# Reading the interface of a RecX minibinder, change by change

Let's begin with the surface our binder covers on the regulatory protein RecX from Idiomarinaceae. It is mostly helical and rich in arginine, with nonpolar patches of leucine, methionine and alanine between the charges. Keep in mind that arginine offers two things: a charged tip to pair with and a long stem to lean against.

Here is the target: MVERRRKGKRGPDDPTDQRAIEHRAVQLLSRREHSAHELSHKLEQKGFERDAVRAVVARLETRKWQSDARFADVFFRQRVQQGYGPLRIRAELQHKGVDEDEIQRVFEAEDVDWFALARERFQRRFPHPVDAADRRKEQARRMRYLAQRGFTGEQVRSALDSSLEDPI

And here is our starting minibinder, 73 residues long: PTEAMRIFAGAVIEFAQFVVLLEASNGIMPIDEPPDAEIDPDKLPPDPRRIGEAFDDLLIWYLEKLEEEAAAQ

Backbone model:
């Protein structure tokens, strides 16, 4: 039996207090959407008991306060608007515990033109041709920018090729 | 269809996954909320400096291959 944390600890007085768990969960959801996994993890990190957290999160899902589908839709749109590529968005959704079926549905429903987005973001970030003493190093730095944002190798290459064909 | 492109594309996939894990370990994943979750130390990524350096070397290598391909035309 694990002894409860005592005076001077930051955990809750009662790790199974459903009202305290729900109050904290609603505070988190009031700021933004959360996946069930992310919400549960944050509550457990505060010291709440796992089964009690699961019960509260399930109840909030039934009441539509929490939705993985709504989280995924909002998260995907925000990341696309911020210029992130498909490899990164997929990995981020997986890390948030969104199941593969839901990830697939979001990618299909939004039908983003990733090649156009990669070219647009590359041109916006690097509007002028390479003008550096070490041309190859600067080209690598530019490719790293798109790779870091999670565009595929094909998308990175397509954006690089487009920038090399532009006049001046 | 080139071997260089295949290697490059594979490395880009690995690098994107690495970046996500690194940012998750630093609590940067949510874009409009400061981090308030602790990272499981058993889930920490490999040495991030070495991974980043290896990727930068691969980018230079791939650009060399593109130059070689252009020169052969």
């Amino acid at each position: 039996m694990v002894e409860r944390r005592r005076k001077g600890k930051r955990g809750p007085d009662d790790p199974t207090d459903q009202r305290a768990i729900e109050h904290r969960a609603v505070q988190l959801l009031s700021r933004r959407e959360h996946s069930a996994h992310e919400l549960s993890h944050k509550l457990e990190q505060k010291g709440f008991e796992r089964d009690a957290v699961r019960a509260v999160v399930a109840r909030l899902e039934t009441r539509k306060w929490q939705s993985d589908a709504r989280f995924a839709d909002v998260f995907f749109r925000q990341r696309v608007q911020q210029g992130y590529g498909p490899l990164r968005i997929r990995a981020e959704l997986q890390h948030k515990g969104v199941d593969e079926d839901e990830i697939q549905r979001v990618f299909e429903a939004e039908d983003v033109d990733w090649f156009a987005l990669a070219r647009e973001r590359f041109q916006r970030r690097f509007p002028h041709p390479v003008d550096a003493a070490d041309r190859r190093k600067e080209q690598a730095r530019r490719m790293r920018y798109l790779a870091q944002r999670g565009f595929t190798g094909e998308q990175v290459r397509s954006a690089l090729d487009s920038s090399l064909e532009d006049p001046i | 269809p080139t071997e260089a492109m295949r290697i490059f594309a594979g490395a880009v996939i690995e690098f994107a996954q690495f970046v996500v894990l690194l940012e998750a370990s630093n609590g940067i994943m949510p874009i409009d909320e400061p981090p308030d979750a602790e990272i499981d130390p058993d889930k920490l990524p490999p040495d991030p400096r070495r991974i980043g350096e290896a990727f930068d070397d691969l980018l230079i290598w791939y650009l060399e291959k593109l130059e070689e391909e252009a020169a052969a035309q």

The binder lays two helices, joined by a long loop, across this surface. Every structure and shift in binding you'll hear about is a computer prediction, not a measurement. At each step we compare a variant with the current lead, the best design up to that point.

## Step 1: M5->D/R6->K/M29->E

With M5->D/R6->K/M29->E included, the binder is predicted to fall far short of the current lead. In the lead, binder M5 rests on target G153 and E154, M29 rests on target E92, and R6 has no steady partner. Both methionines become acids beside target glutamates, which may bring repulsion, but the variant has no reliable placement for us to inspect.

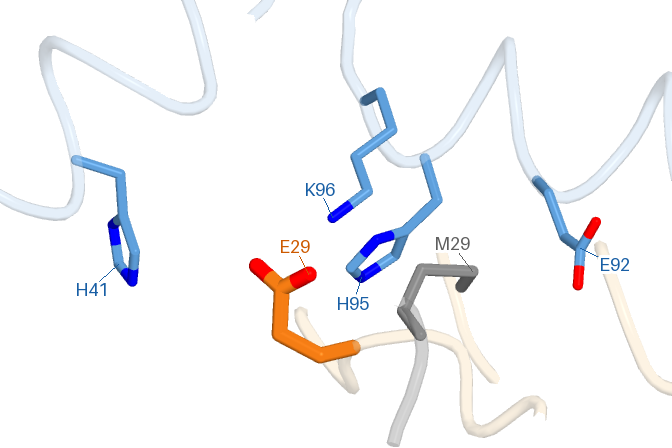
M29->E, overlaid on the earlier pose near target E92, H95 and K96, with the old side chain gray, the new one orange and target residues blue. Throughout, dashed lines are the polar contacts of just the one model drawn; the text counts only contacts that most of the models share.

## Step 2: V12->M/E23->D/R50->E

Our model suggests that V12->M/E23->D/R50->E severely hinders recognition of the target. Binder residue 12 leaves target T152 and G153 for A147, the shorter D23 keeps the salt bridge to target R88, and position 50 stays unengaged. The binder shifts, and its M5 loses target G153 and E154. Perhaps the longer methionine crowds the first helix, though we haven't isolated it.

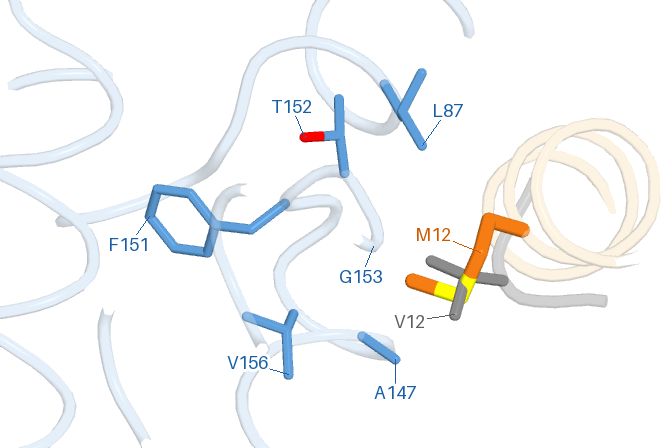
V12->M among target L87, A147, T152 and G153.

## Step 3: E33->L/I60->W/E64->Y

Here E33->L/I60->W/E64->Y sharply lowers predicted binding, and no convincing complex emerges. In the lead, binder I60 lies against target R136, K137 and A140, E64 pairs with that same arginine, and E33 has no stable contact. Bulky rings and lost negative charge could both suit this basic surface poorly.

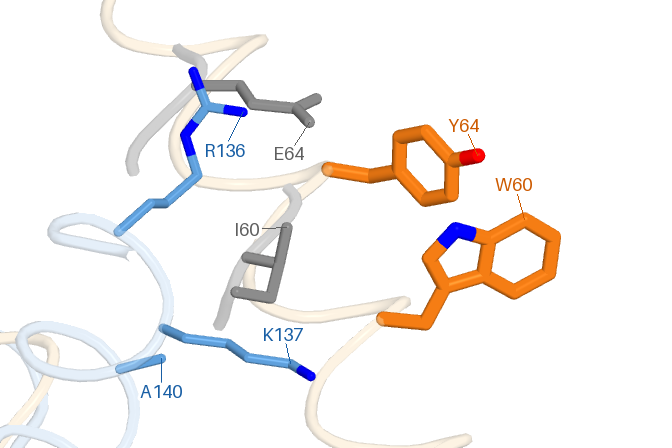
I60->W/E64->Y, overlaid on the earlier pose beside target R136, K137 and A140.

## Step 4: E23->N/M29->E/I39->F

Once E23->N/M29->E/I39->F is introduced, we expect a much weaker binder. It gives up the charge that pairs with target R88 and the methionine against target E92, while binder I39 has no steady contact to lose. The model cannot place this variant with confidence, so the blame stays unassigned.

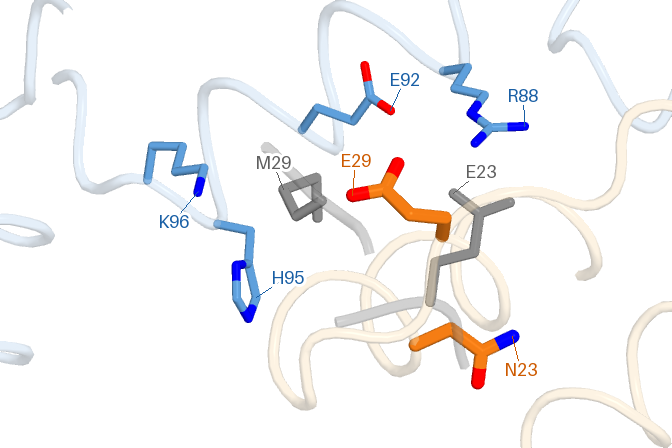
M29->E/E23->N, overlaid on the earlier pose near target R88, E92 and K96.

## Step 5: M29->E

If we made M29->E alone, predicted binding would be badly compromised. Flexible, nonpolar methionine against target E92 gives way to a like charge, and the binding geometry becomes uncertain. Whether through repulsion or lost packing, this change could be enough to account for steps 1 and 4.

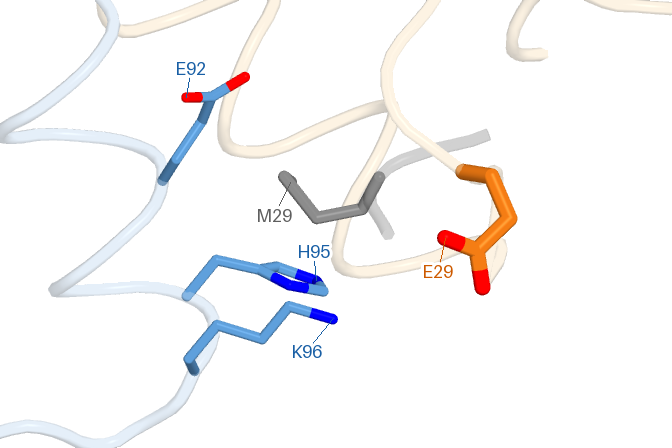
M29->E, overlaid on the earlier pose beside target E92, H95 and K96.

## Step 6: P30->D/D36->W/E64->Y

Against the target, the P30->D/D36->W/E64->Y variant is predicted to perform far worse than the current lead, with no dependable docking. Neither binder loop residue holds the target in the lead, although proline may stiffen the loop. As in step 3, we remove an acid that pairs with target R136, which is suggestive but not decisive.

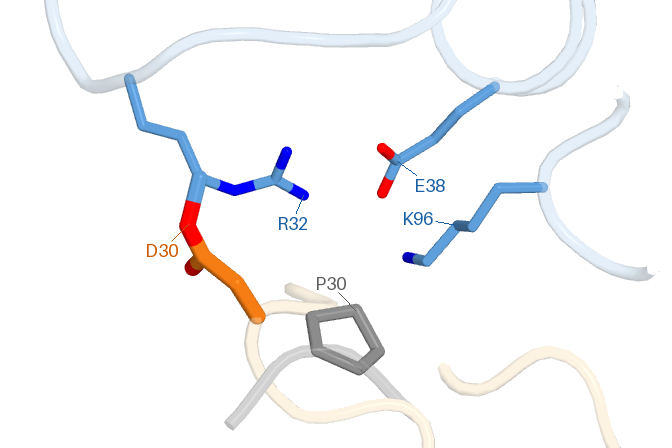
P30->D near target R32, E38 and K96.

## Step 7: A9->K

Carrying A9->K alone, the binder is expected to underperform the current lead. Alanine only grazes target G153 and E154; lysine lies along E154 and forms a salt bridge with it. Meanwhile binder M5 loses target G153, so the new charge pair may not repay the disturbed packing.

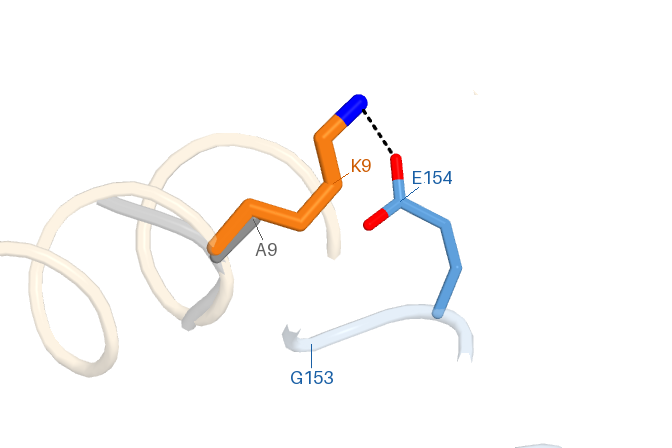
A9->K beside target G153 and E154.

## Step 8: D56->Y

Our model suggests that D56->Y greatly impairs recognition, leaving no trustworthy complex. Binder D56 both presses against target R144 and forms a salt bridge with it. Tyrosine is larger and uncharged, so it plausibly costs both fit and attraction.

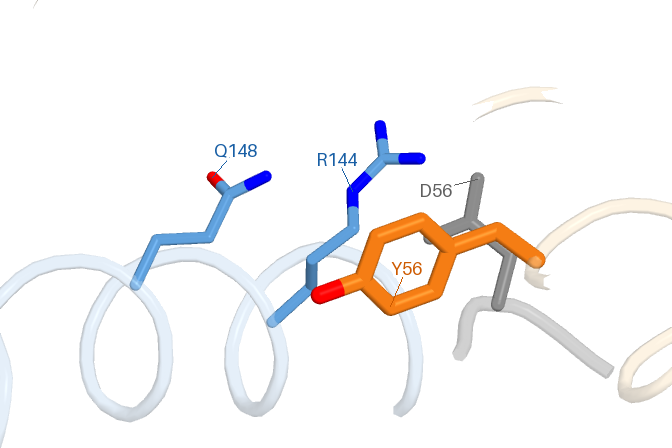
D56->Y with target R144 and Q148.

## Step 9: M29->Q

Here M29->Q lowers computed binding steeply, and the placement is again unresolved. Glutamine is neutral, so repulsion from target E92 cannot be the whole story at binder position 29. This version of the loop seems to depend on methionine's nonpolar contact.

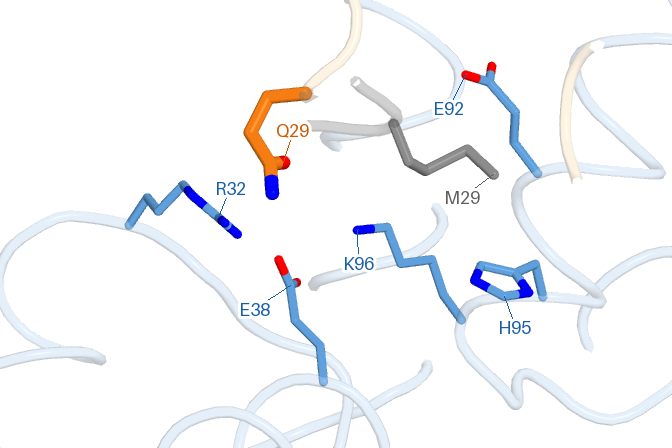
M29->Q among target R32, E38, E92, H95 and K96.

## Step 10: V12->M/E23->N/R50->E

Once V12->M/E23->N/R50->E is introduced, the modelled binder becomes far weaker. We again enlarge the valine facing target T152 and G153, and now also remove the charge facing target R88. No clear arrangement emerges. Step 2 fares badly even with that charge, so its loss is unlikely to be the only problem.

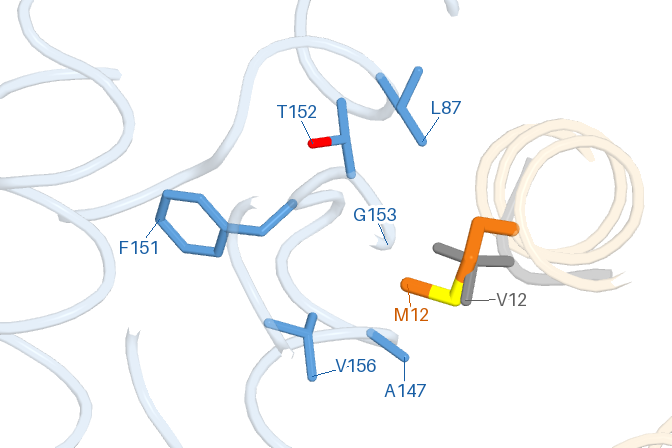
V12->M with target A147, F151, T152 and G153.

## Step 11: A9->K/E38->Q/G52->S

If we made A9->K/E38->Q/G52->S, predicted binding would be essentially untouched. Binder K9 again pairs with target E154 while M5 loses target G153. Binder Q38 now skims target Y84, Y145, Q148 and R149, and the I39 backbone gains a hydrogen bond to Q148. Serine loses glycine's faint touch on target R144. The loop contacts may offset the lysine's cost; we keep the starting design.

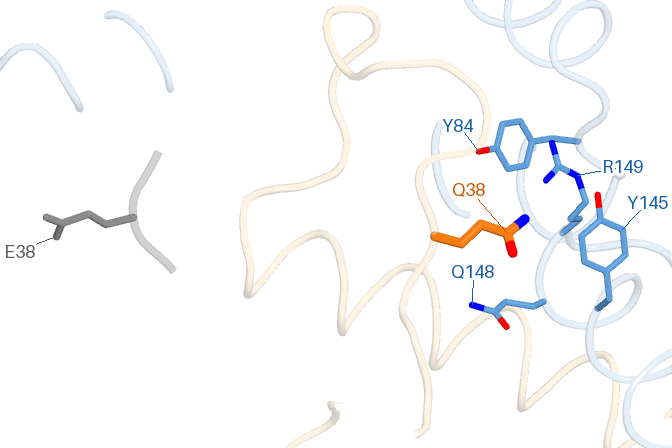
E38->Q near target Y84, Y145, Q148 and R149, with the old binder overlaid on the new pose.

## Step 12: Y62->Q

The Y62->Q variant performs far worse than the current lead in the model, which finds no settled position for it. Binder Y62 covers target M143 and hydrogen-bonds to target R157. Glutamine can make hydrogen bonds too, but presumably lacks the ring's reach and packing surface.

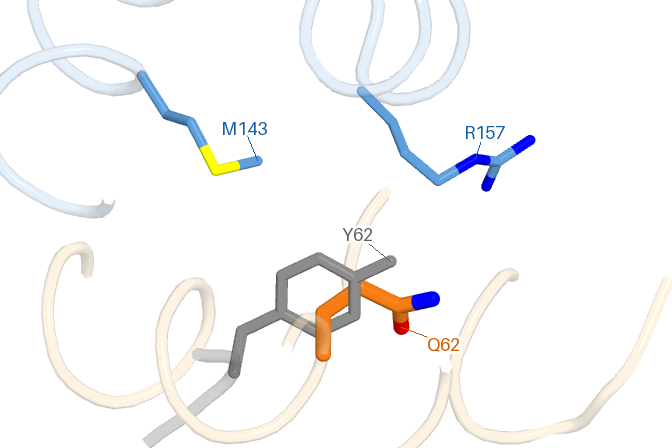
Y62->Q beside target M143 and R157.

## Step 13: G52->V

With G52->V included, the binder is predicted to outbind the current lead. Glycine hardly reaches target R144, whereas valine sits against it and may also steady the second helix. The binder's loop engages too: P34 meets target Q82, the A37 backbone hydrogen-bonds to target Q148, and E38 pairs with target R141. Binder V20 loses target R88, but E23 escapes the like charge of target E92. We carry G52->V forward.

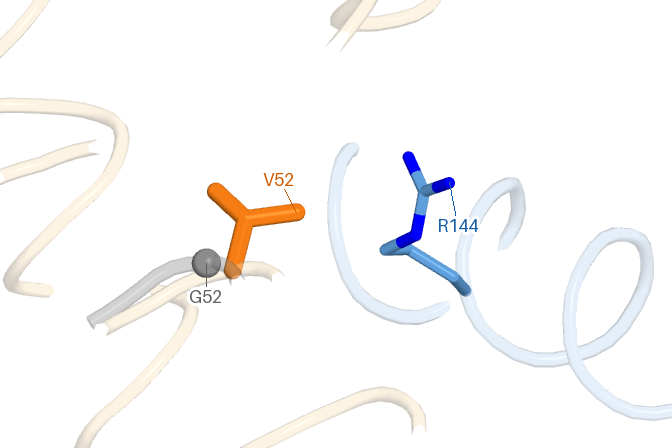
G52->V beside target R144.

## Step 14: E23->N/M29->E/I31->E

Our model suggests that E23->N/M29->E/I31->E enhances recognition of the target. Binder N23 gives up the salt bridge to target R88. Position 29, whose backbone hydrogen-bonds to target K96 in the current lead, now forms a salt bridge with that lysine. Binder residue 31 stays against target R32 and gains a salt bridge there, while binder P30 takes over its contacts with target F75 and R79. Both new acids do sit near the target's own E38.

Why is M29->E acceptable now? Possibly V52, E31 or both position the loop so that it can use target K96. We cannot credit any one change, and all three join the current lead.

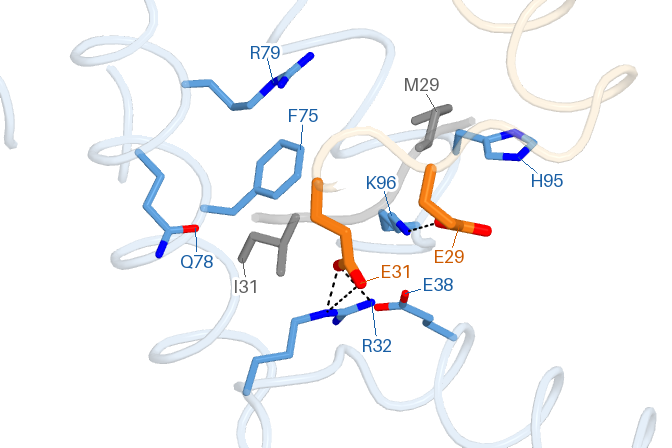
I31->E/M29->E among target R32, E38, F75, R79 and K96.

## Step 15: I13->V

Here I13->V keeps predicted binding steady. The smaller valine still reaches target L87, and binder E38 picks up target Y145. Isoleucine's extra carbon appears dispensable, but the current lead stands.

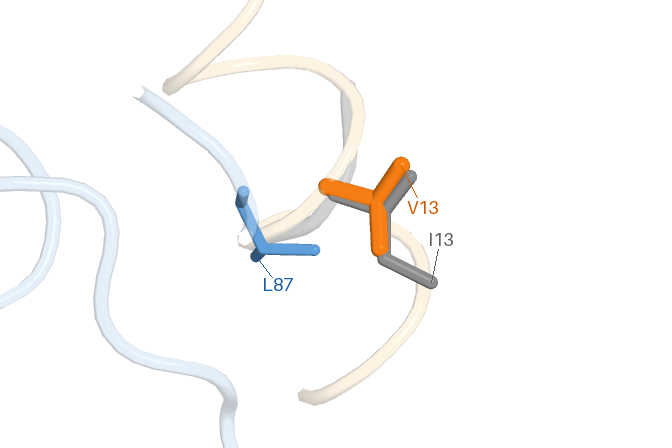
I13->V beside target L87.

## Step 16: A37->Q

Once A37->Q is introduced, the modelled binder is neither tighter nor weaker. The hydrogen bond to target Q148 comes from the backbone, which probably explains its survival. Elsewhere, binder E31 gains target K96 while binder V20 loses target H95. We keep alanine.

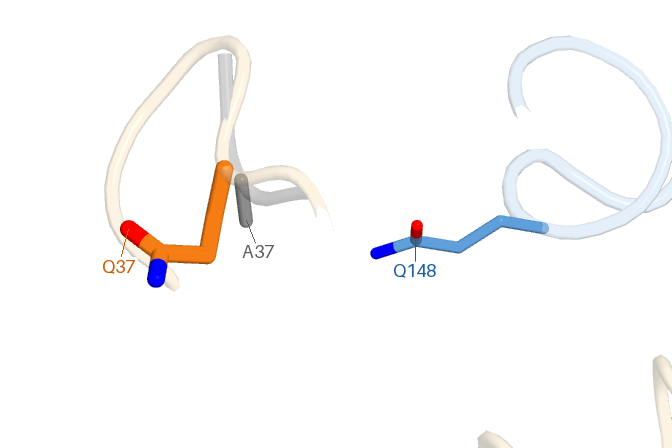
A37->Q next to target Q148.

## Step 17: P1->Q/G10->E/V12->N

If we made P1->Q/G10->E/V12->N, we would expect binding to stay about the same. Binder positions 1 and 10 have no steady partners before or after. Asparagine trades valine's packing on target T152 and G153 for glancing contacts, while binder M5 gains target R157. Size may matter more than polarity at position 12. We adopt none of these changes.

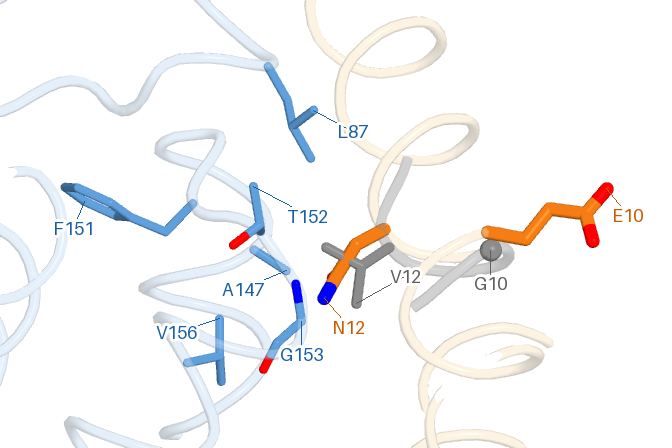
V12->N/G10->E with target L87, A147, T152 and G153.

## Step 18: I60->L

Against the target, the I60->L variant is predicted to perform on par with the current lead. Leucine keeps target R136 and adds A140, while binder E64 stops packing against that arginine. It looks like an even trade, and isoleucine stays.

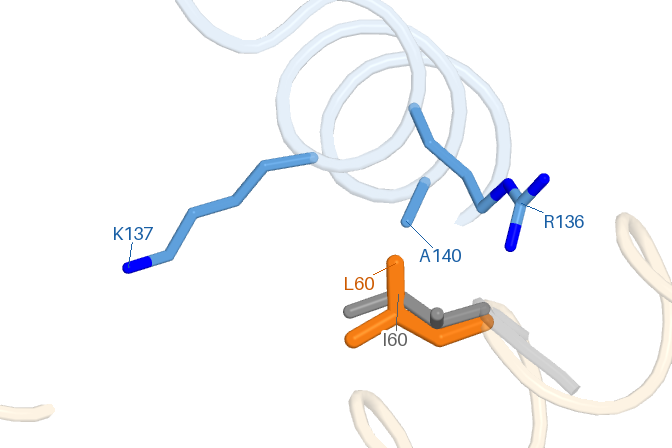
I60->L beside target R136, K137 and A140.

## What RecX wants from a binder

Our best design combines G52->V with E23->N/M29->E/I31->E, and the predictions rank it far above the start.

Here is its sequence: PTEAMRIFAGAVIEFAQFVVLLNASNGIEPEDEPPDAEIDPDKLPPDPRRIVEAFDDLLIWYLEKLEEEAAAQ

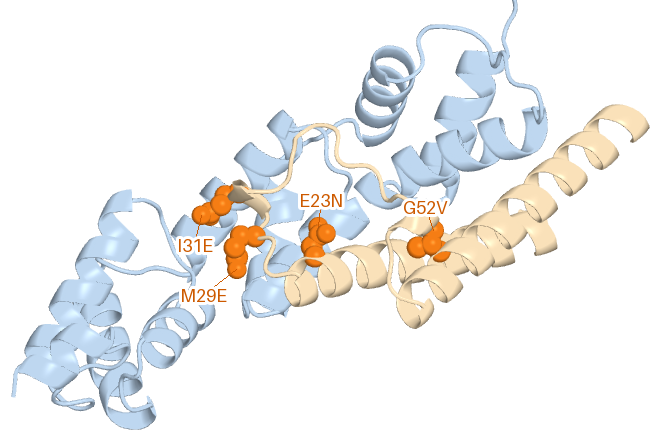
The whole final complex, with the target pale blue, the binder pale orange and side chains that differ from the start as orange spheres.

Along the binder's first helix, the predictions favor a largely nonpolar face: M5, F8, I13, F15 and V20 cover the target around G153, M143, L87, A147 and A91. Position 12 appears to need something compact, since both variants with methionine there fare badly.

On the second helix, they favor surrounding target R144 with valine at 52 and aspartate at 56, and keeping tyrosine at 62 for target M143 and R157. Binder F55, L59 and L63 add packing, position 60 accepts isoleucine or leucine, and acids at 64 and 67 pair with target R136. Avoid tyrosine at 56, and be wary of aromatics at 60 and 64, though we only see those in combinations.

In the loop, the favored design offers acids at 29, 31, 33 and 38 to target lysine and arginines, along with backbone hydrogen bonds to target Q148. But avoid placing charges without their context. Lysine at 9 alone lowers predicted binding despite its salt bridge, and glutamate at 29 is favored only in the design that also carries V52, N23 and E31.